# Side-chain swaps in a minibinder against a Chloroflexota VOC domain protein

A tryptophan in a loop is the landmark of this site on the target, a VOC domain-containing protein from a Chloroflexota bacterium. Nearby runs a β-strand against which a 65-residue minibinder lays a strand of its own. The structures and effects described here come from a computational model and remain unverified by measurement.

Target sequence: MIKAVSALRLAVADVERSLNFYKQLGFQEIPGDGPAREVRSNWFRIRLEKRESERGSTGLRVCISVDDVDDYAKHLKSKRIRISREAAGKSEELVIADPDGYSLLFFATKGIAQKGEASHRPRS

Starting binder sequence: GKSFEIVDTKEKIERFYNGKLLASYDKKTGELDLFIDEDVYLEMMKEFESGFDWIEEFLEYLKSQ

Modelled complex:
């Protein structure tokens, strides 16, 4: 029986680089002294592990809520993070790639798609 | 009460909690988006011991398609 989904483990080329990137996104660093590092937002954790291969897109995209996508886009631009915008019905979502090519999507809490709305989300 | 629902269309399979999107599976690409919203998950955890109990059921549904 599954008790919780509590962490995402990402294979990365450079743990310090990825740690700094996720901190720029607004994640909080979890203190540690091992070769793998972690960041968190509440209960959701991202563990960054150095790997020589098997990095990048996985067919799974983690979509993270923010308070306001326009404000968050300004934050990302201030960090010189390249962003894309995708339409989601009457709202927009932000898509970025992390340093290893993992895709992340950001959506507004108030813009969560509702059952019965136009919910088509282009992937291409 | 609160309920989990699946909406299965020609293009996508979507999972909802109280009408709010939790996951979207694209039938053409095979890609899965997981929507992690802290307020929705906190609401689920108030009603269940974990906000993630739905995942096993949803993954099993996807495998059956």
């Amino acid at each position: 029986m599954i008790k919780a989904v509590s962490a995402l483990r990402l294979a990365v080329a450079d743990v310090e680089r990825s740690l700094n990137f996720y901190k720029q996104l607004g994640f909080q660093e979890i203190p540690g002294d091992g070769p793998a590092r972690e960041v968190r937002s509440n209960w959701f954790r991202i563990r960054l592990e150095k790997r020589e291969s098997e990095r990048g897109s996985t067919g799974l995209r983690v979509c993270i809520s923010v308070d306001d996508v326009d404000d968050y886009a300004k934050h990302l631009k201030s960090k010189r993070i390249r962003i894309s915008r995708e339409a989601a019905g009457k709202s927009e979502e932000l898509v970025i790639a992390d340093p290893d090519g993992y895709s992340l999507l950001f959506f507004a809490t108030k813009g969560i798609a509702q059952k019965g709305e136009a919910s088509h989300r282009p992937r291409s | 009460g609160k309920s989990f629902e699946i909406v299965d269309t020609k293009e996508k399979i979507e999972r909802f909690y109280n009408g709010k999107l939790l996951a979207s599976y694209d039938k053409k690409t095979g890609e899965l988006d997981l929507f992690i919203d802290e307020d929705v998950y906190l609401e689920m955890m108030k009603e269940f011991e974990s906000g993630f109990d739905w995942i096993e059921e949803f993954l099993e549904y996807l495998k059956s398609q």

At the start, the binder's fourth strand pairs with the target backbone from Gly59 to Ser65, through binder residues Leu32, Leu34 and Ile36. Tyr41, Leu42 and Met45, in the binder's first helix, gather around the tryptophan, Trp43. The binder's earlier strands meet the target's C-terminal tail, and the loop between its helices reaches the target's N-terminus. Every swap is made in the binder, and each variant is compared with the baseline, the best design up to that point.

## D33Q+I36M

With D33Q+I36M, the predicted affinity for the target falls sharply, and the model cannot place the binder reliably. Both swaps lie in the pairing strand. Asp33 forms salt bridges with target Arg61 and Arg123, which neutral glutamine cannot reproduce. Ile36 rests against target Phe44, and methionine lacks its strand-favoring β-branch. Either change could be responsible.

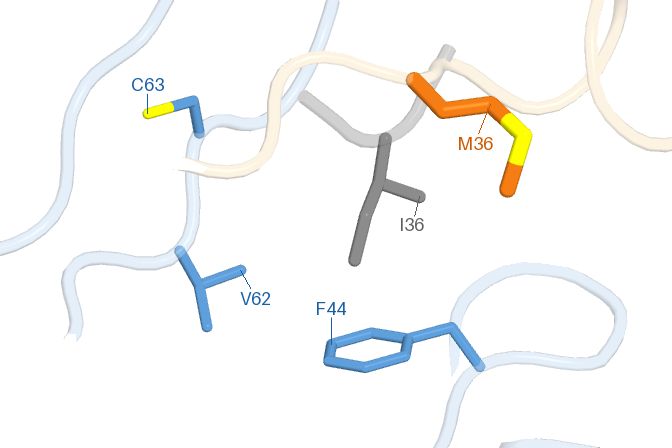
I36M, overlaid on the earlier pose, near target Phe44, Val62 and Cys63, with the old side chain gray, the new one orange and target residues blue. Dashes in these pictures mark polar contacts in a single prediction; the text counts only contacts that most of the models share.

## K20R

The sequence containing K20R is predicted to bind more loosely, and its placement becomes uncertain. Lys20, in the third strand, only grazes target Ile112, Ala113 and Gln114. Arginine keeps the positive charge in a broader group, and such faint contacts do not explain the loss.

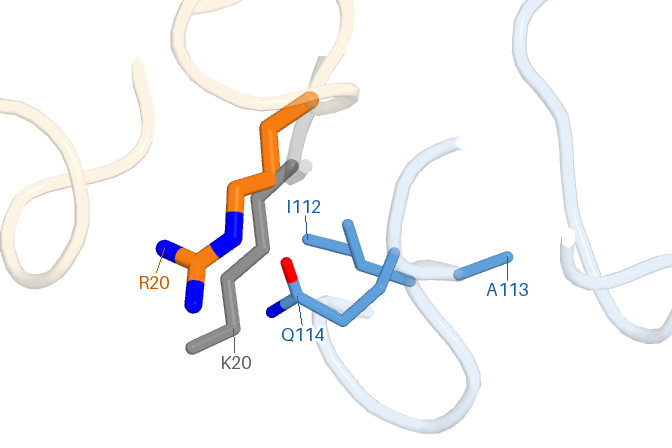
K20R beside target Ile112, Ala113 and Gln114.

## D53N

Set against the baseline, D53N has the advantage in predicted binding and is carried forward. Asp53, in the loop between the helices, brushes target Ile2 and Lys3, whereas Asn53 has no lasting contact. Binder Phe52 also loses its packing against target Ala4 and Val5. Removing a negative charge may suit the loop, but the contacts do not account for the gain.

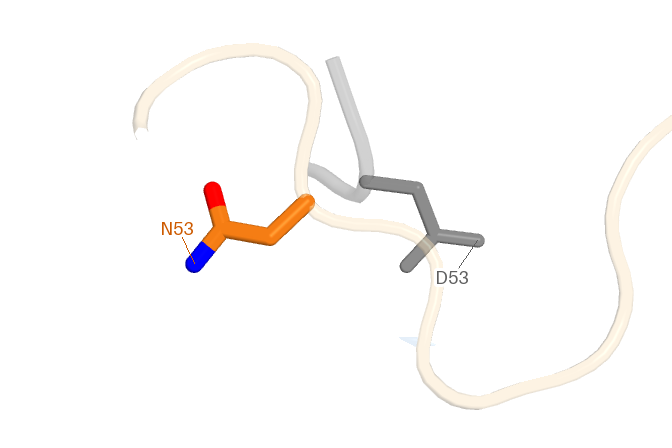
D53N, with the old binder overlaid on the new pose and no target residue near enough to draw.

## E38Q

With E38Q, predicted affinity stays about where it was, and the baseline keeps Glu38. At the start of the first helix, glutamate and glutamine both hydrogen-bond to target Asn42 and lie against Trp43. The two are similar in size and both accept hydrogen bonds, so the charge appears dispensable in this pose.

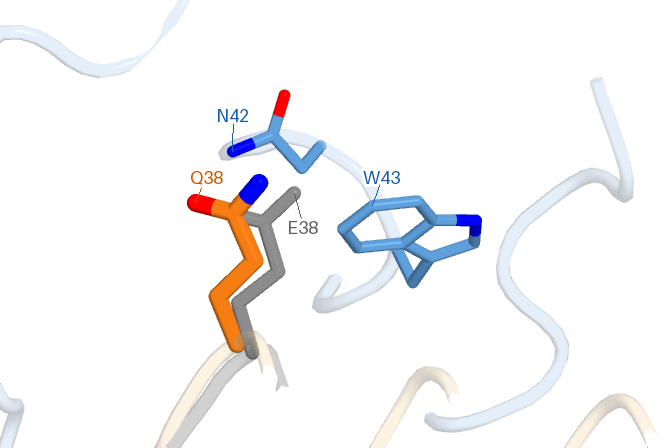
E38Q beside target Asn42 and Trp43.

## E5S

The sequence containing E5S is predicted to bind much more loosely. Glu5, in the first strand, forms a salt bridge with target Lys115, and the short, neutral serine makes no persistent contact. The pose shifts: binder Val7 leaves Lys115, Phe16 leaves target Gln114, and Leu21 loses its backbone pairing with target Ala113, although Asp37 gains packing against target Thr109. The salt bridge probably helps secure the tail in this arrangement.

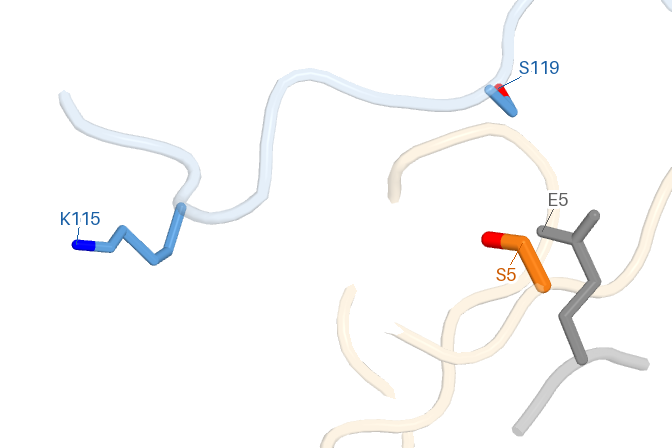
E5S with target Lys115 and Ser119.

## F35I

In predicted binding, F35I comes out ahead of the baseline and replaces it. Phe35, in the pairing strand, touches target Cys63, Phe107 and Arg121. Ile35 keeps Cys63 and Phe107 but meets His120 and Pro122 in place of Arg121.

The pose shifts, bringing binder Leu34 against target Leu8, Ile36 against target Ile64, and Glu14 into a salt bridge with target Arg121. A smaller, β-branched side chain plausibly lets the strand seat more closely. Binder Glu5 and Val7 release Lys115, so that salt bridge evidently matters only in some poses.

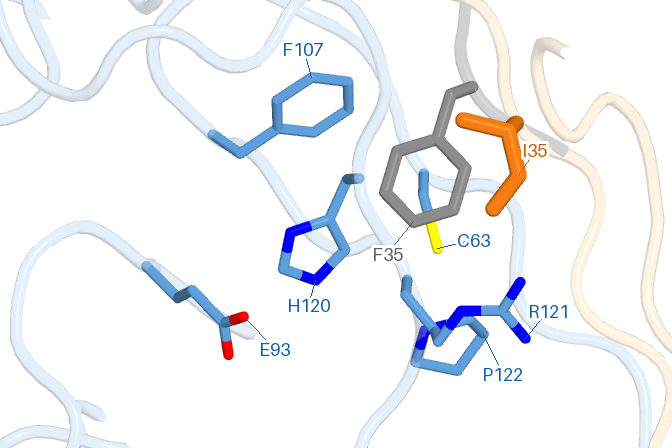
F35I among target Cys63, Glu93, Phe107, His120, Arg121 and Pro122.

## L32A+L42I

With L32A+L42I, modelled affinity drops steeply and no dependable pose emerges. Leu32 pairs with the backbone of target Gly59 and Arg61 while covering Leu60, a surface that alanine would largely leave bare. Leu42 leans on target Trp43, and isoleucine is both differently shaped and less suited to a helix. Their contributions cannot be separated.

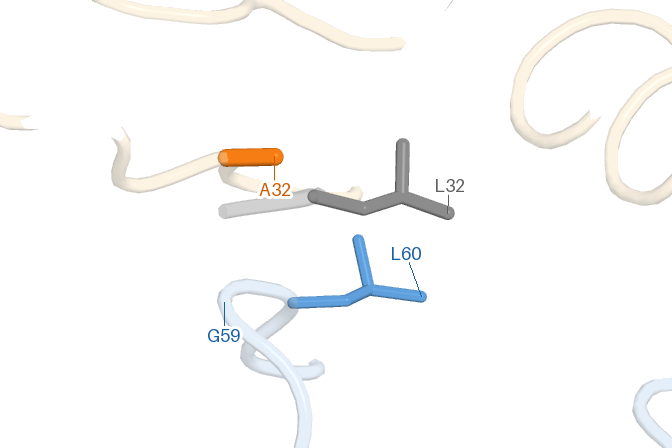
L32A beside target Gly59 and Leu60.

## N53M

The sequence containing N53M is expected to bind more loosely. In the current baseline, Asn53 lies against target Ala7 and hydrogen-bonds to its backbone. Methionine, which has no comparable polar group, settles against target Lys3 instead, and binder Ile55 also loses Ala7. A new contact between binder Lys20 and target Ala113 does not appear to compensate. Since asparagine outperforms both aspartate and methionine, a neutral polar side chain seems to fit best.

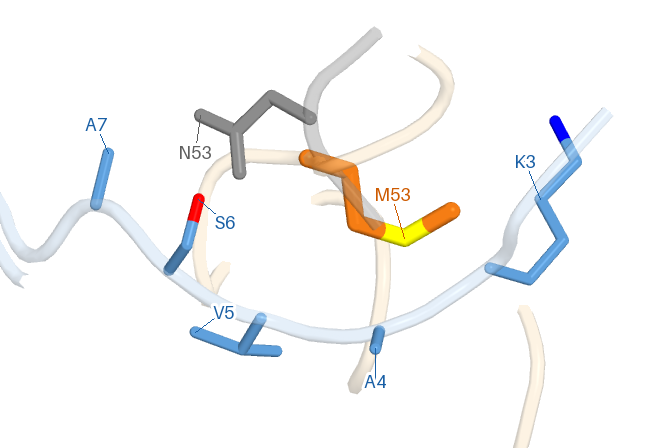
N53M near the target stretch from Lys3 to Ala7.

## E31N+F52Y

Against the baseline, predicted binding favors E31N+F52Y, and both swaps are carried forward. Position 31, in the pairing strand, merely skims target Gly59 as either residue. Phe52 only lightly touches target Ala4 and Val5, whereas Tyr52 forms a backbone-to-backbone hydrogen bond with Val5. Binder Lys20 also comes to rest on target Ser119.

The new bond does not use the tyrosine hydroxyl, so any effect of that group is presumably indirect. Neither swap can be credited alone.

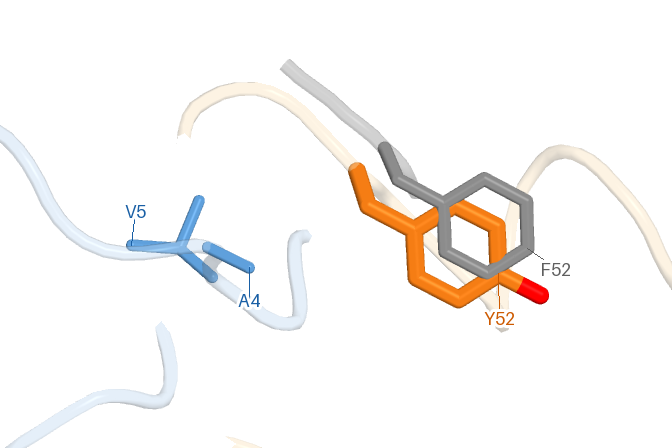
F52Y beside target Ala4 and Val5.

## E49K

With E49K, predicted affinity falls a long way, and the model finds no convincing placement. Glu49, in the loop between the helices, has no stable target contact to lose. Reversing its charge might disturb the loop or oppose the target's many basic residues, but the contacts offer no explanation.

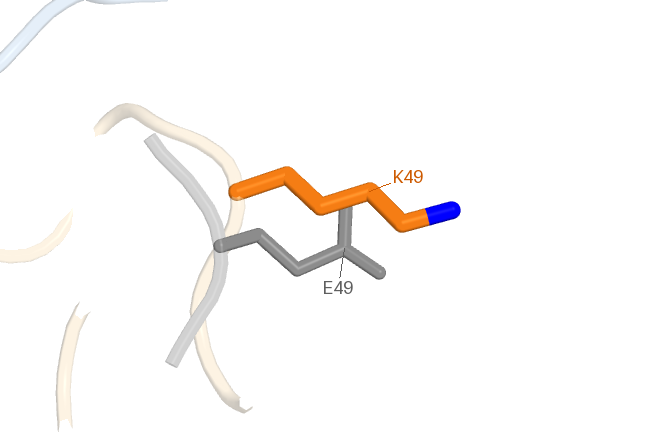
E49K, with no target residue near enough to draw.

## E49P+Y52F

The sequence containing E49P+Y52F is predicted to bind far more loosely, with no reliable pose. Proline removes the charge at position 49 and constrains the loop backbone. Phenylalanine removes the hydroxyl from Tyr52, the residue paired with target Val5. Earlier baselines are placed well with Phe52, which casts suspicion on the proline without isolating it.

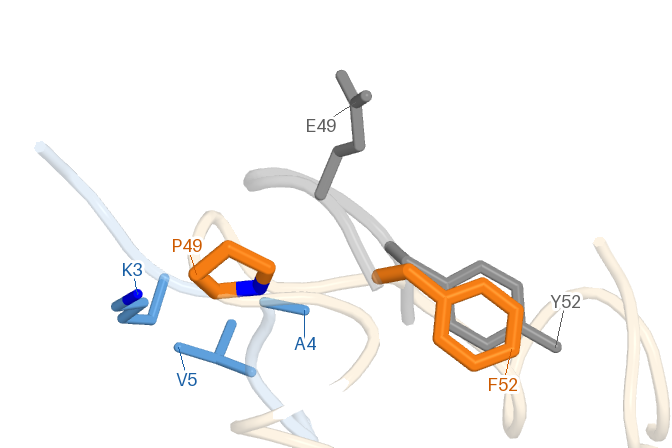
Y52F and E49P, overlaid on the earlier pose, near target Lys3, Ala4 and Val5.

## E14P+L32I

Between E14P+L32I and the baseline, predicted binding strongly favors the baseline, and the variant's pose is unresolved. Proline at position 14 removes the salt bridge to target Arg121 and deprives the binder's second strand of a backbone hydrogen-bond donor. Isoleucine at 32 remains hydrophobic but may fit target Leu60 differently. The result does not show whether isoleucine alone would be tolerated.

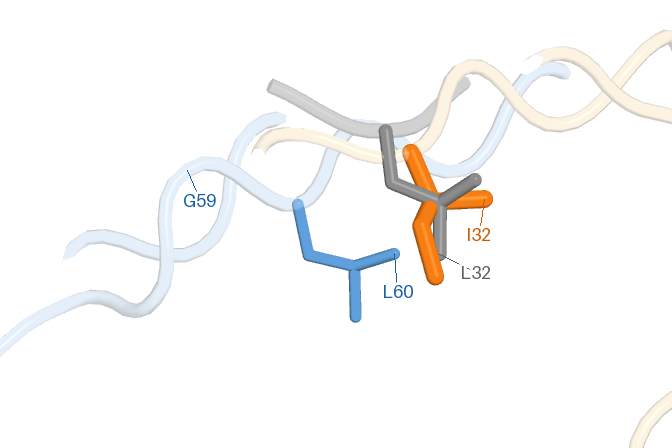
L32I, overlaid on the earlier pose, beside target Gly59 and Leu60.

## F48V

With F48V, computed affinity is essentially unchanged, and the swap is not kept. Phe48, in the loop between the helices, has only glancing contact with target Ala4. Val48 makes a hydrogen bond to target Lys3 through its backbone, and binder Lys20 gains contact with target Ala118. The aromatic ring seems to contribute little to the interface.

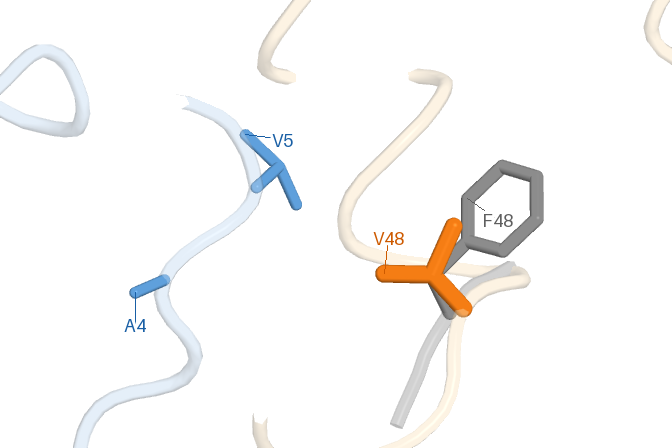
F48V beside target Ala4 and Val5.

## S3E

The sequence containing S3E is predicted to bind more loosely. Neither serine nor glutamate at this position, near the binder's N-terminus, holds a target contact. Elsewhere, binder Lys20 loses target Ser119 and Leu21 loses target Arg121. This suggests an indirect weakening of the hold on the tail, by a route the contacts do not reveal.

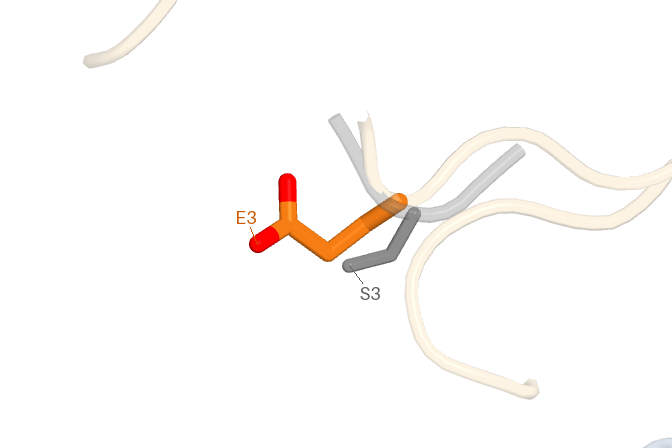
S3E, with no target residue near enough to draw.

## E56W

E56W trails the baseline by a wide margin in predicted binding and cannot be placed with confidence. Glu56, in the second helix, is just within reach of target Arg9. Tryptophan replaces a complementary charge with a bulky ring that may not fit, although so slight a contact hardly explains so large an effect.

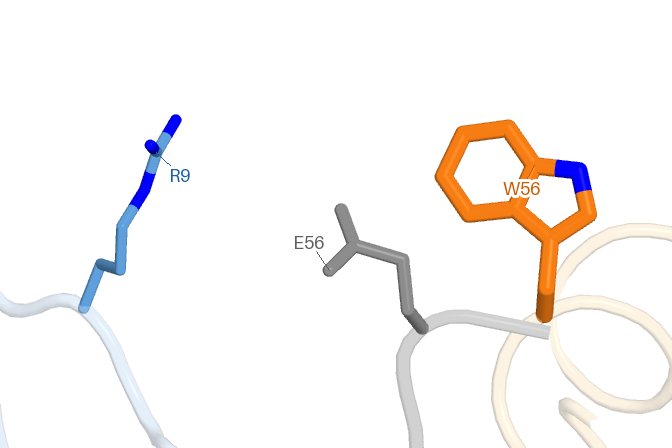
E56W beside target Arg9.

## L32D

With L32D, predicted affinity falls drastically and the model settles on no trustworthy pose. Aspartate favors strands poorly, and it puts a charge where leucine covers hydrophobic target Leu60. Both properties could undermine the backbone pairing with target Gly59 and Arg61. This swap shows that a change at position 32 can by itself upset the modelled complex.

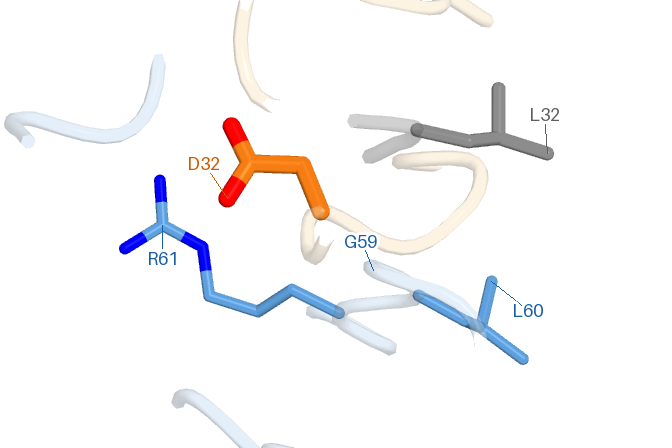
L32D, overlaid on the earlier pose, near target Gly59, Leu60 and Arg61.

## L34W

The sequence containing L34W is expected to bind much more loosely, and its position on the target is uncertain. Leu34 nestles against target Leu8 and Leu60 while its backbone pairs with Arg61 and Cys63. Tryptophan is also hydrophobic, but is probably too large to fit without prying the strands apart.

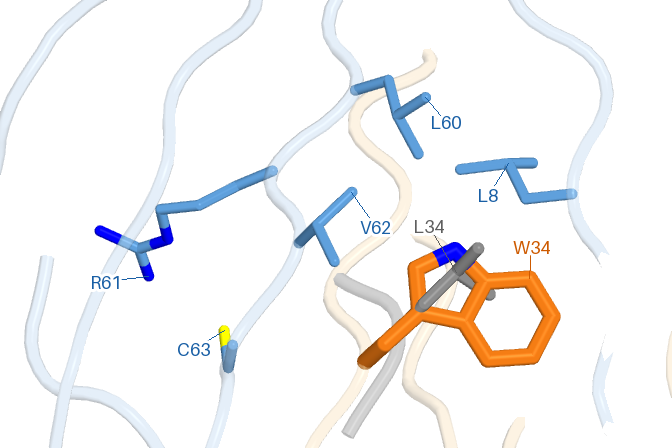
L34W, overlaid on the earlier pose, among target Leu8, Leu60, Arg61, Val62 and Cys63.

## The resulting design

The best design combines E31N+F35I+F52Y+D53N. Its predicted binding is far better than that of the start, and its interface is modelled with confidence.

Final binder sequence: GKSFEIVDTKEKIERFYNGKLLASYDKKTGNLDLIIDEDVYLEMMKEFESGYNWIEEFLEYLKSQ

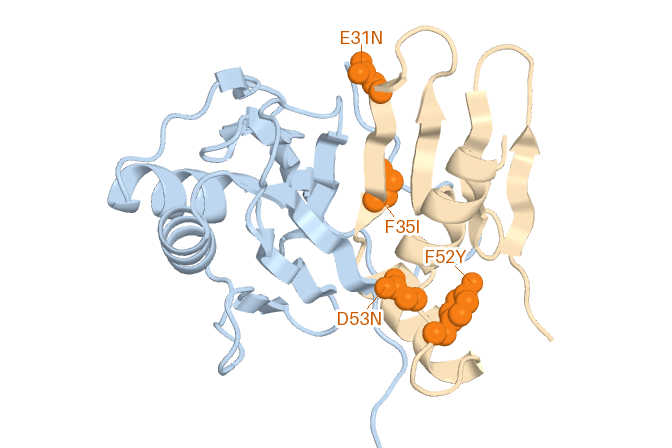
The final complex, with the target pale blue, the binder pale orange and side chains that differ from the start as orange spheres.

## What the target asks of a binder

The predictions favor a binder strand paired with target Gly59, Arg61, Cys63 and Ser65 and carrying medium-sized aliphatic side chains. Binder Leu32 and Leu34 cover target Leu60, with Leu34 also reaching Leu8, and Ile36 meets target Phe44 and Ile64. At 35, isoleucine is preferred to phenylalanine against target Cys63, Phe107 and Pro122. Acidic residues at 33 and 14 complement target Arg61 and Arg121, although neither is tested alone.

Around target Trp43, the modelled interface uses the hydrophobic helix face of Tyr41, Leu42 and Met45, whose individual importance is not established. Along the target's N-terminal stretch, the predictions favor hydrogen bonds to the backbone, from the main chain of binder Tyr52 to Val5 and from a neutral, polar Asn53 to Ala7.

Glutamine at 38 and valine at 48 appear tolerated. The predictions argue against aspartate at 32, tryptophan at 34 or 56, and methionine at 53, and both proline-containing variants fare poorly. They also disfavor lysine at 49, glutamate at 3 and arginine at 20, so a position with little target contact should not be assumed free to change.